# Mutations in a minibinder designed against ureidoglycolate lyase

## The starting design

The starting design was an 85-residue minibinder modelled against ureidoglycolate lyase from Alphaproteobacteria. All structures and effects on binding described here were computed, not measured.

Target sequence: MNPHPKIQPLTKEAFAPFGDVIEASGDADFMINDGAAGRYHALCKVDADFKGGTPAISIFRAKRPAWPVRLTLLERHPLGSQAFMPLSNHEWLAVVADPVDKPTIDNIHIFRATGSQGVQYARGTWHHPLVIVEPSQDFLVVDRCVFGDGDTNNLEECALPNGGLALELG

Starting binder sequence: MDDLSNENIKKVLEKYKGLDASLIRFSNGSKGILAYDKEEEIYKATLFTKDGEYLFEYWVKKLEDFEDWIKDRMGLEIEEVERLN

This is the structural model for those sequences.
């Protein structure tokens, strides 16, 4: 039980309940183009076609929240995954909660990601909007969109109890 | 019995006090407390590393869905179940 969740390093092992880590860590899975590039293959499987969805690429331009950050709201996407890869080499925070119907502060996990690490939230993973350290940071986003006939109800929100959780970065 | 002396596991047992609870052990040495909440009609599971550190909590209406999820998501299968009441 973690009544005051601490910021921990982003690792594949610790993040496994919530999704995947996108990074070029260790040796490439195989070399391509006569050795000119290493391929880090299939780091995550995009889950975007359920109920008429389509995977799409977007850019999110995040703004730094007022400091100190207070986490008051979580969201989840019940119809697909959502991937974020930073486009600048600056650290950021991935804030998630355990897969329960009504998360509390004890269910929060806070991961410090490097600017070379992205994540994919699995379908239905509770998460907070992007929390960044720099005034602005762009992210490549891959998630589910509906271009034709499909279910558009892909957002659920949950307020954290007791006024939320204040973050301390230092 | 060493598992039941762990401080993190004790805290979860207190959180689930009054529920039908079991200690579960996984193939990699990870452990969990699995309980059924009759009032909410939901299974609640809290998982720990083999050393007793908190991992996560999971709620599910059907136990088989938890078993499928943990196998698919984390590659874990339940090896032992010990009723705690």
């Amino acid at each position: 039980m973690n009544p005051h969740p601490k910021i921990q390093p982003l690792t594949k092992e610790a993040f496994a309940p919530f999704g995947d880590v996108i990074e070029a860590s260790g040796d490439a899975d195989f070399m391509i183009n006569d050795g000119a590039a290493g391929r880090y293959h299939a780091l995550c499987k995009v889950d975007a076609d359920f109920k008429g969805g389509t995977p799409a690429i977007s850019i999110f331009r995040a703004k730094r929240p007022a400091w100190p950050v207070r986490l008051t709201l979580l969201e989840r996407h019940p119809l697909g995954s959502q991937a974020f890869m930073p486009l600048s080499n600056h650290e950021w925070l991935a804030v998630v909660a355990d897969p329960v119907d009504k998360p509390t502060i004890d269910n929060i996990h806070i991961f410090r990601a490097t600017g070379s690490q992205g994540v994919q939230y699995a379908r239905g993973t509770w998460h907070h909007p992007l929390v960044i350290v720099e005034p602005s940071q762009d992210f490549l986003v891959v998630d589910r969109c509906v271009f034709g006939d499909g279910d558009t109800n892909n957002l659920e929100e949950c307020a954290l109890p007791n006024g939320g959780l204040a973050l301390e970065l230092g | 019995m060493d598992d039941l002396s762990n401080e993190n596991i004790k805290k979860v047992l207190e959180k689930y006090k009054g529920l039908d609870a079991s200690l579960i052990r996984f193939s990699n040495g990870s452990k969990g407390i699995l309980a059924y909440d009759k009032e909410e009609e939901i299974y609640k599971a809290t998982l720990f590393t083999k050393d007793g550190e908190y991992l996560f909590e999971y709620w599910v209406k059907k136990l088989e869905d938890f078993e499928d999820w943990i196998k698919d998501r984390m590659g874990l299968e339940i090896e032992e179940v010990e009723r705690l009441n």

The binder's fourth strand lay along the target loop from Asp98 to Asp101, held by backbone hydrogen bonds from binder residues Glu57 and Trp59. Its second helix presented Trp69, Arg73 and Met74 to the target stretch from Ala16 to Asp20. All mutations below were made in the binder, and each candidate was compared with the current lead, initially the starting design.

## Y58H and R73Y

Tyr58 rested on target Pro99, while Arg73 formed a salt bridge with target Asp20 and hydrogen bonds to the backbone of Ala16 and Gly19. With Y58H and R73Y, the complex was predicted to form far less readily. No reliable pose emerged. Tyrosine lacks arginine's positive charge, a plausible cause, although His58 may have contributed.

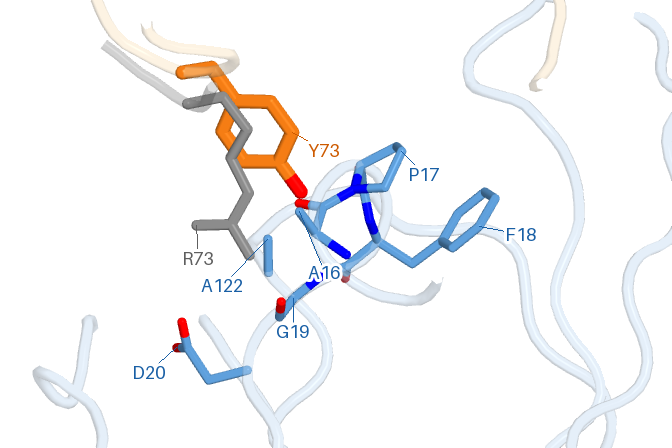
R73Y overlaid on the lead's pose near target Ala16, Gly19 and Asp20, with the old side chain gray, the new one orange and target residues blue. The close-ups each come from a single predicted structure, whose polar contacts are dashed; some don't hold up in repeat predictions, and the text doesn't count them.

## E57Y and Y58M

Glu57 lay against target Asp98 and Val100, hydrogen-bonding to Asn107 and, through its backbone, to Asp98; Tyr58 covered Pro99. After E57Y and Y58M, the binder was expected to bind much more loosely. Tyr57 kept the backbone bond and touched target Met1 and Val100 but lost Asn107, and Met58 only grazed the loop. Binder Trp59 also lost its backbone bond to Pro99, suggesting a loosened strand that new contacts from Tyr54 and Leu55 could not offset.

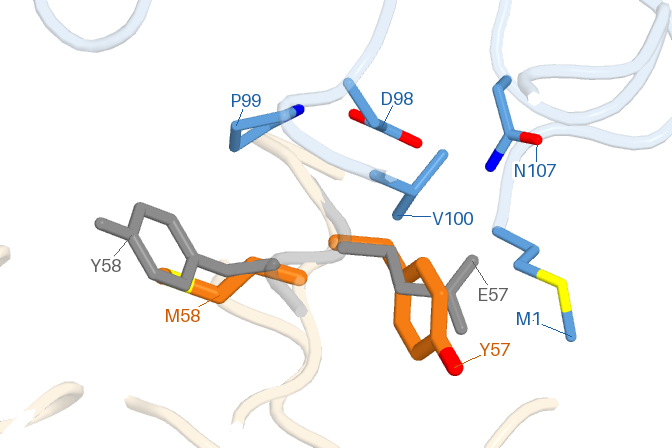
E57Y and Y58M with target Met1, Asp98, Pro99, Val100 and Asn107.

## I42M and Y58F

Ile42, in the third strand, only brushed target Asp101, and Tyr58 sat on Pro99. Predicted affinity after I42M and Y58F stood far below that of the current lead. The candidate could not be placed with confidence. Phenylalanine keeps the ring that touched Pro99, so the contacts did not explain the result.

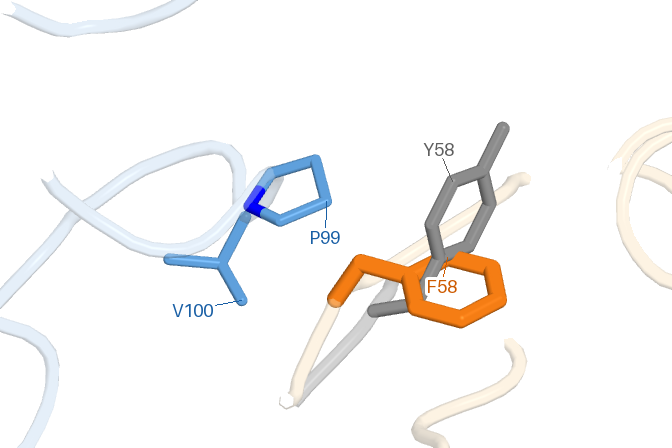
Y58F superimposed on the lead's pose beside target Pro99 and Val100.

## L55N and Y58F

This candidate again altered the Tyr58 ring over target Pro99, along with Leu55, which lightly touched Asp98 and His109. The model indicated that the complex would form far less readily, and the pose was uncertain. The recurrence of Y58F suggested a role for the tyrosine hydroxyl, but the mutation was never tested alone.

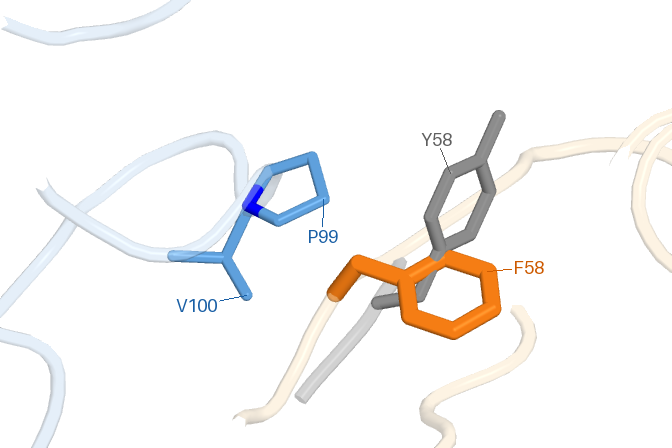
Y58F, from the candidate also carrying L55N, laid onto the lead's pose at target Pro99 and Val100.

## K15M and F56K

Lys15, in the first helix, had no lasting target contact, whereas Phe56 lay against target Pro17. After K15M and F56K, much looser binding was predicted. No dependable arrangement was found. Aromatic faces stack well on proline rings, so a flexible, charged lysine at position 56 was the likelier culprit.

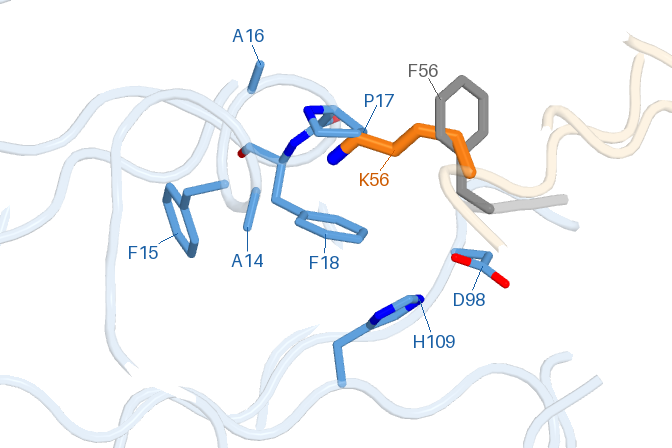
F56K overlaid on the lead's pose near target Ala14, Pro17, Phe18 and Asp98.

## N8E and L55H

Asn8, in the first helix, made no persistent target contact, and Leu55 only skimmed target Asp98 and His109. Computed affinity after N8E and L55H stood above that of the current lead, and this candidate replaced it.

His55 hydrogen-bonded to the backbone of target Glu13 and Ala14 and lay against Pro17, while Glu8 stayed clear of the interface. Elsewhere, binder Phe56 gained contact with Pro99, Trp69 lost it, and Glu57 sat near the like-charged Asp98. Histidine's combination of a flat ring and polar nitrogens probably suited the exposed backbone beside Pro17, though the two mutations were not separated.

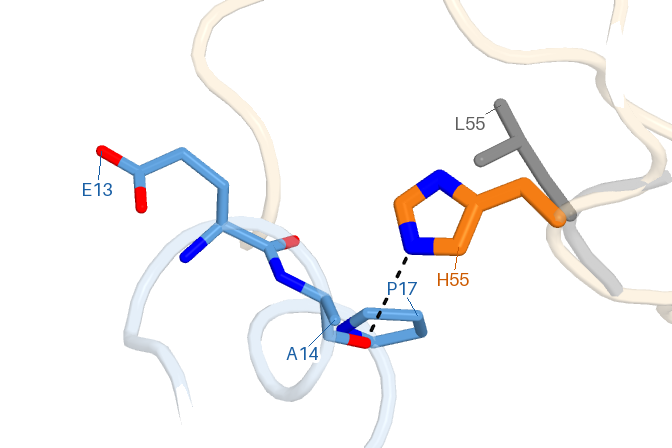
L55H with target Glu13, Ala14 and Pro17.

## E57T and R73L

Glu57 hydrogen-bonded to target Asn107 and Asp98, and Arg73 paired with Asp20 and the nearby backbone. With E57T and R73L, the modelled complex formed far less readily. Its geometry was unresolved. Threonine may have been unable to reach Asn107, and leucine has no polar group to replace that of arginine.

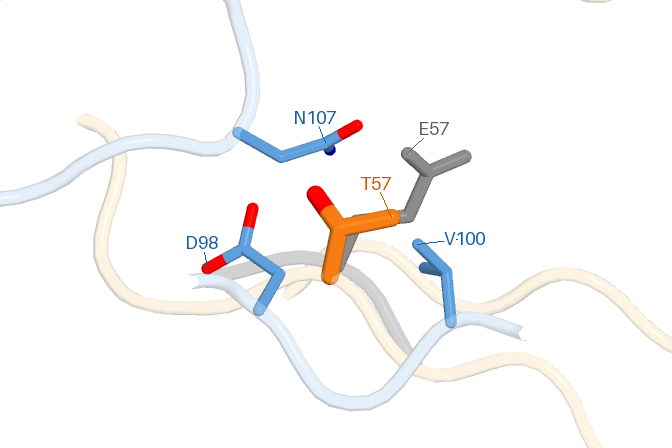
E57T superimposed on the lead's pose with target Asp98, Val100 and Asn107.

## F56S and R73G

Phe56 now touched both target Pro17 and Pro99, and Arg73 held Asp20. After F56S and R73G, the binder was predicted to bind far more loosely. The model settled on no convincing pose. Both mutations removed large interface side chains, and glycine may also have weakened the second helix.

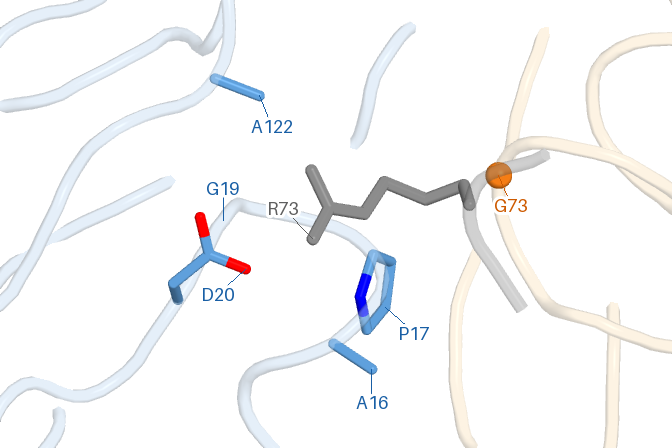
R73G laid onto the lead's pose near target Ala16, Gly19 and Asp20.

## Y54A and F56P

Tyr54, in the loop before the fourth strand, hydrogen-bonded to target Asp98 and leaned on His109; Phe56 spanned Pro17 and Pro99. Expected affinity after Y54A and F56P fell well below that of the current lead. No trustworthy pose was obtained. Alanine cannot make the side-chain hydrogen bond, and proline probably distorted the strand as well as removing its aromatic contact.

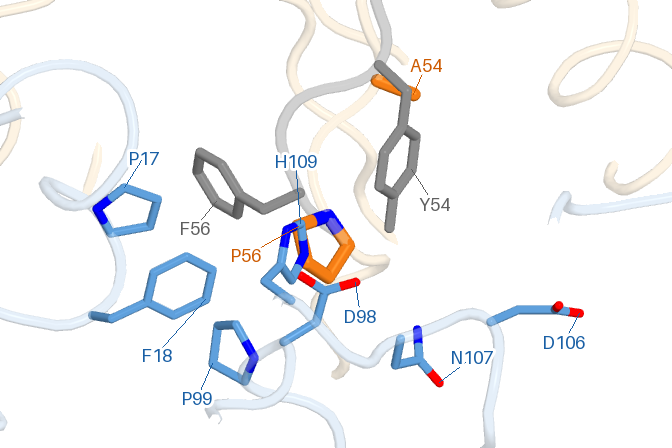
F56P and Y54A overlaid on the lead's pose with target Pro17, Asp98, Pro99 and His109.

## E57R and W69F

Glu57 bonded to target Asn107 while lying near the negative Asp98, and Trp69 rested on Pro17. With E57R and W69F, the complex was computed to form much less readily.

Arg57 made salt bridges with target Asp98 and Asp106 and a hydrogen bond to the Asp106 backbone, and Phe69 touched Pro17 and Pro99. However, the Asn107 bond disappeared, as did the contact between binder Trp59 and target Asp101. Those losses may have mattered, but the contacts did not explain so large a drop. Complementary charges alone did not ensure a better prediction.

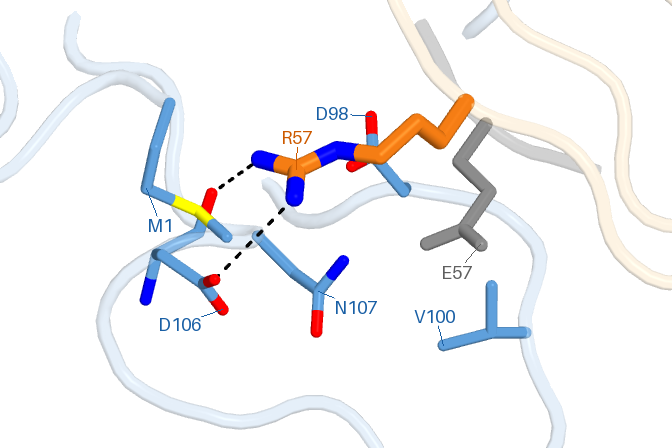
E57R with target Asp98, Val100, Asp106 and Asn107.

## F56W and R73Q

Phe56 contacted target Pro17 and Pro99, while Arg73 supplied the positive charge opposite Asp20. After F56W and R73Q, the model pointed to much looser binding. The binder's position was uncertain. Tryptophan may have been too bulky here, and glutamine can donate hydrogen bonds but cannot form a salt bridge.

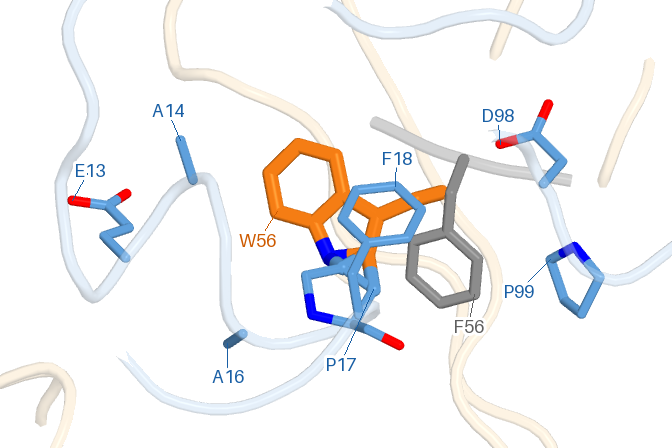
F56W with target Ala14, Pro17, Phe18, Asp98 and Pro99.

## F56N and M74W

Phe56 lay on the target's Pro17 and Pro99, and Met74 on its Ala16 and Pro17. Modelled affinity after F56N and M74W stood far below that of the current lead. No clear binding mode emerged. Asparagine probably covered the prolines poorly, while a rigid tryptophan may not have fitted where methionine had.

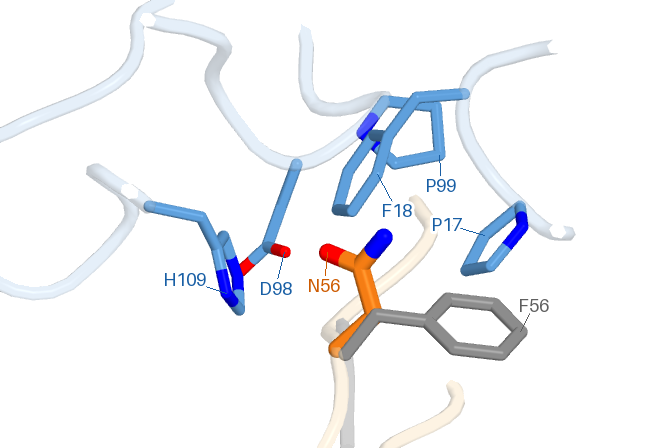
F56N superimposed on the lead's pose near target Pro17, Asp98 and Pro99.

## Y54E and E57Y

Tyr54 and Glu57 both hydrogen-bonded to target Asp98, and they also touched His109 and Asn107, respectively. With Y54E and E57Y, the complex was expected to form far less readily. The pose was unreliable. Glu54 would put a negative charge where Asp98 had a hydrogen-bond partner, and Tyr57 had already failed to keep the Asn107 bond in an earlier candidate.

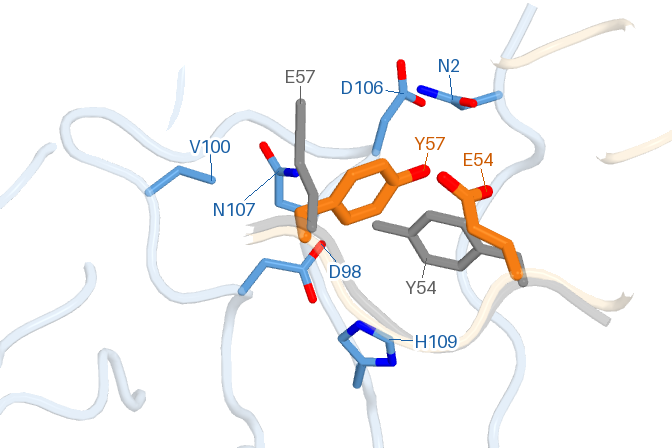
E57Y and Y54E laid onto the lead's pose with target Asp98, Val100, Asn107 and His109.

## Y54N and E57M

The same pair, Tyr54 at target Asp98 and Glu57 at Asp98, Val100 and Asn107, was next replaced with uncharged residues. After Y54N and E57M, predicted binding was far looser. The candidate had no well-defined placement. Asparagine likely lacked tyrosine's reach, and methionine could not reproduce glutamate's polar contact with Asn107.

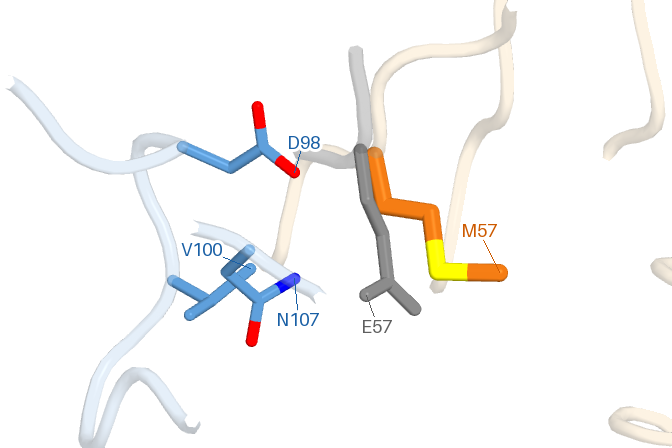
E57M overlaid on the lead's pose beside target Asp98, Val100 and Asn107.

## F56V and R73L

Phe56 bridged target Pro17 and Pro99, and Arg73 engaged Ala16, Gly19 and Asp20. Computed affinity after F56V and R73L was far below that of the current lead. The model gave no credible pose. Valine suits a strand but offers less surface than phenylalanine, and leucine again removed the salt bridge, so hydrophobicity alone seemed insufficient.

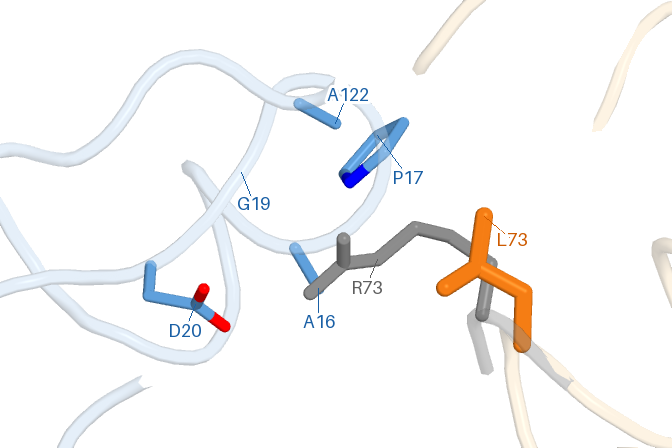
R73L superimposed on the lead's pose with target Ala16, Gly19 and Asp20.

## H55L and I70V

His55 bonded to the backbone of target Glu13 and Ala14 and touched Pro17, while Ile70, in the second helix, had no stable target contact. With H55L and I70V, the complex was predicted to form much less readily. No confident placement was found. Restoring leucine removed the hydrogen-bonding ring, supporting a role for His55. Because the starting design had a pose with Leu55, Val70 may also have contributed by disturbing the binder's own packing.

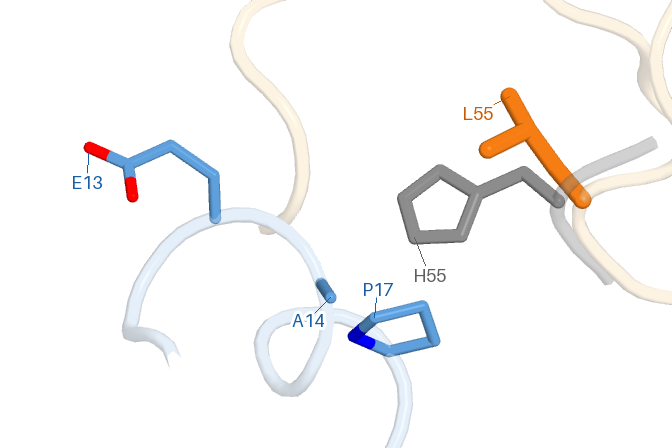
H55L with target Glu13, Ala14 and Pro17.

## W59Q and W69F

Trp59 made a backbone-to-backbone hydrogen bond with target Pro99 and lay over Val100 and Asp101; Trp69 touched Pro17. After W59Q and W69F, the binder was expected to bind more tightly, and this candidate became the current lead.

Gln59 kept the Pro99 bond and the Val100 contact and added a hydrogen bond to the Asp101 backbone. Phe69 remained on Pro17, while binder Tyr54 lost contact with target His109. A polar amide plausibly suited this loop better than a bulky indole, although W69F may have shared in the gain. Its tolerance here also pointed to Arg57 as the likelier problem in the earlier pairing.

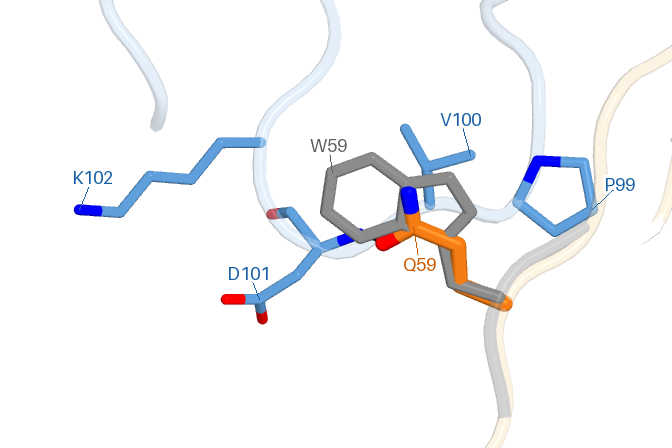
W59Q with target Pro99, Val100, Asp101 and Lys102.

## E57K and F69H

Glu57 still bonded to target Asn107 beside Asp98, and Phe69 rested on Pro17. Predicted affinity after E57K and F69H stood far below that of the current lead. The pose could not be established. Like arginine, lysine may have sacrificed the Asn107 bond, and the more polar histidine may have covered Pro17 less well.

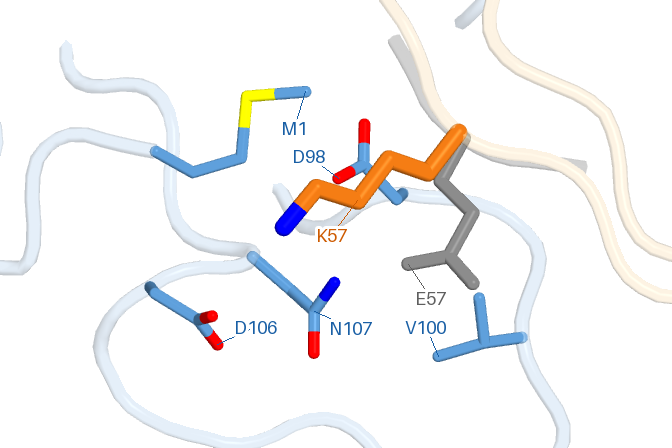
E57K with target Asp98, Val100, Asp106 and Asn107.

## The final design

The best design carried N8E, L55H, W59Q and W69F. Its interface was modelled with confidence, and its predicted binding was far better than that of the starting design.

Final binder sequence: MDDLSNEEIKKVLEKYKGLDASLIRFSNGSKGILAYDKEEEIYKATLFTKDGEYHFEYQVKKLEDFEDFIKDRMGLEIEEVERLN

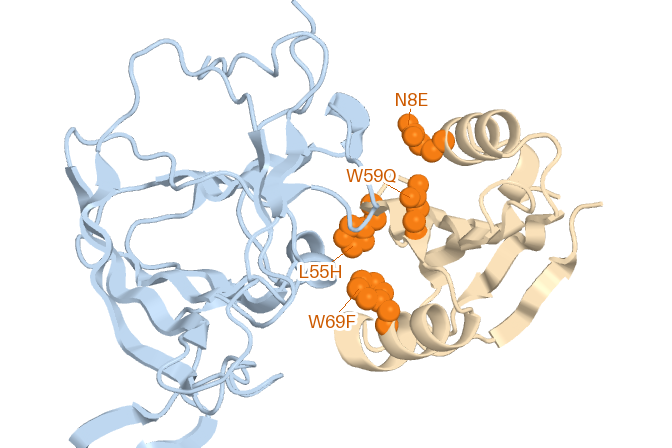
The final complex, with the target pale blue, the binder pale orange and side chains differing from the start as orange spheres.

## What the predictions favored

The predictions favored nonpolar cover for target Pro17 and Pro99, surrounded by specific hydrogen bonds. In the binder, Phe56 spanned both prolines, Tyr58 covered Pro99, and Phe69 and Met74 lay on Pro17. Around them, the preferred residues were tyrosine at 54 for target Asp98, histidine at 55 for the Glu13 and Ala14 backbone, and glutamate at 57 for Asn107. Glutamine at 59 served the Asp101 backbone, and arginine at 73 served Asp20 and its neighboring backbone. Positions 57 and 59 also tied the strand to the target loop through their own backbones.

The predictions disfavored every candidate that replaced Tyr54, Phe56, Glu57, Tyr58 or Arg73. This included conservative aromatic swaps and positive charges at 57, despite the acidic target residues nearby. Because mutations always came in pairs, these preferences remain inferences. The gains came in candidates that left those residues intact and added polar side chains able to reach exposed target backbone.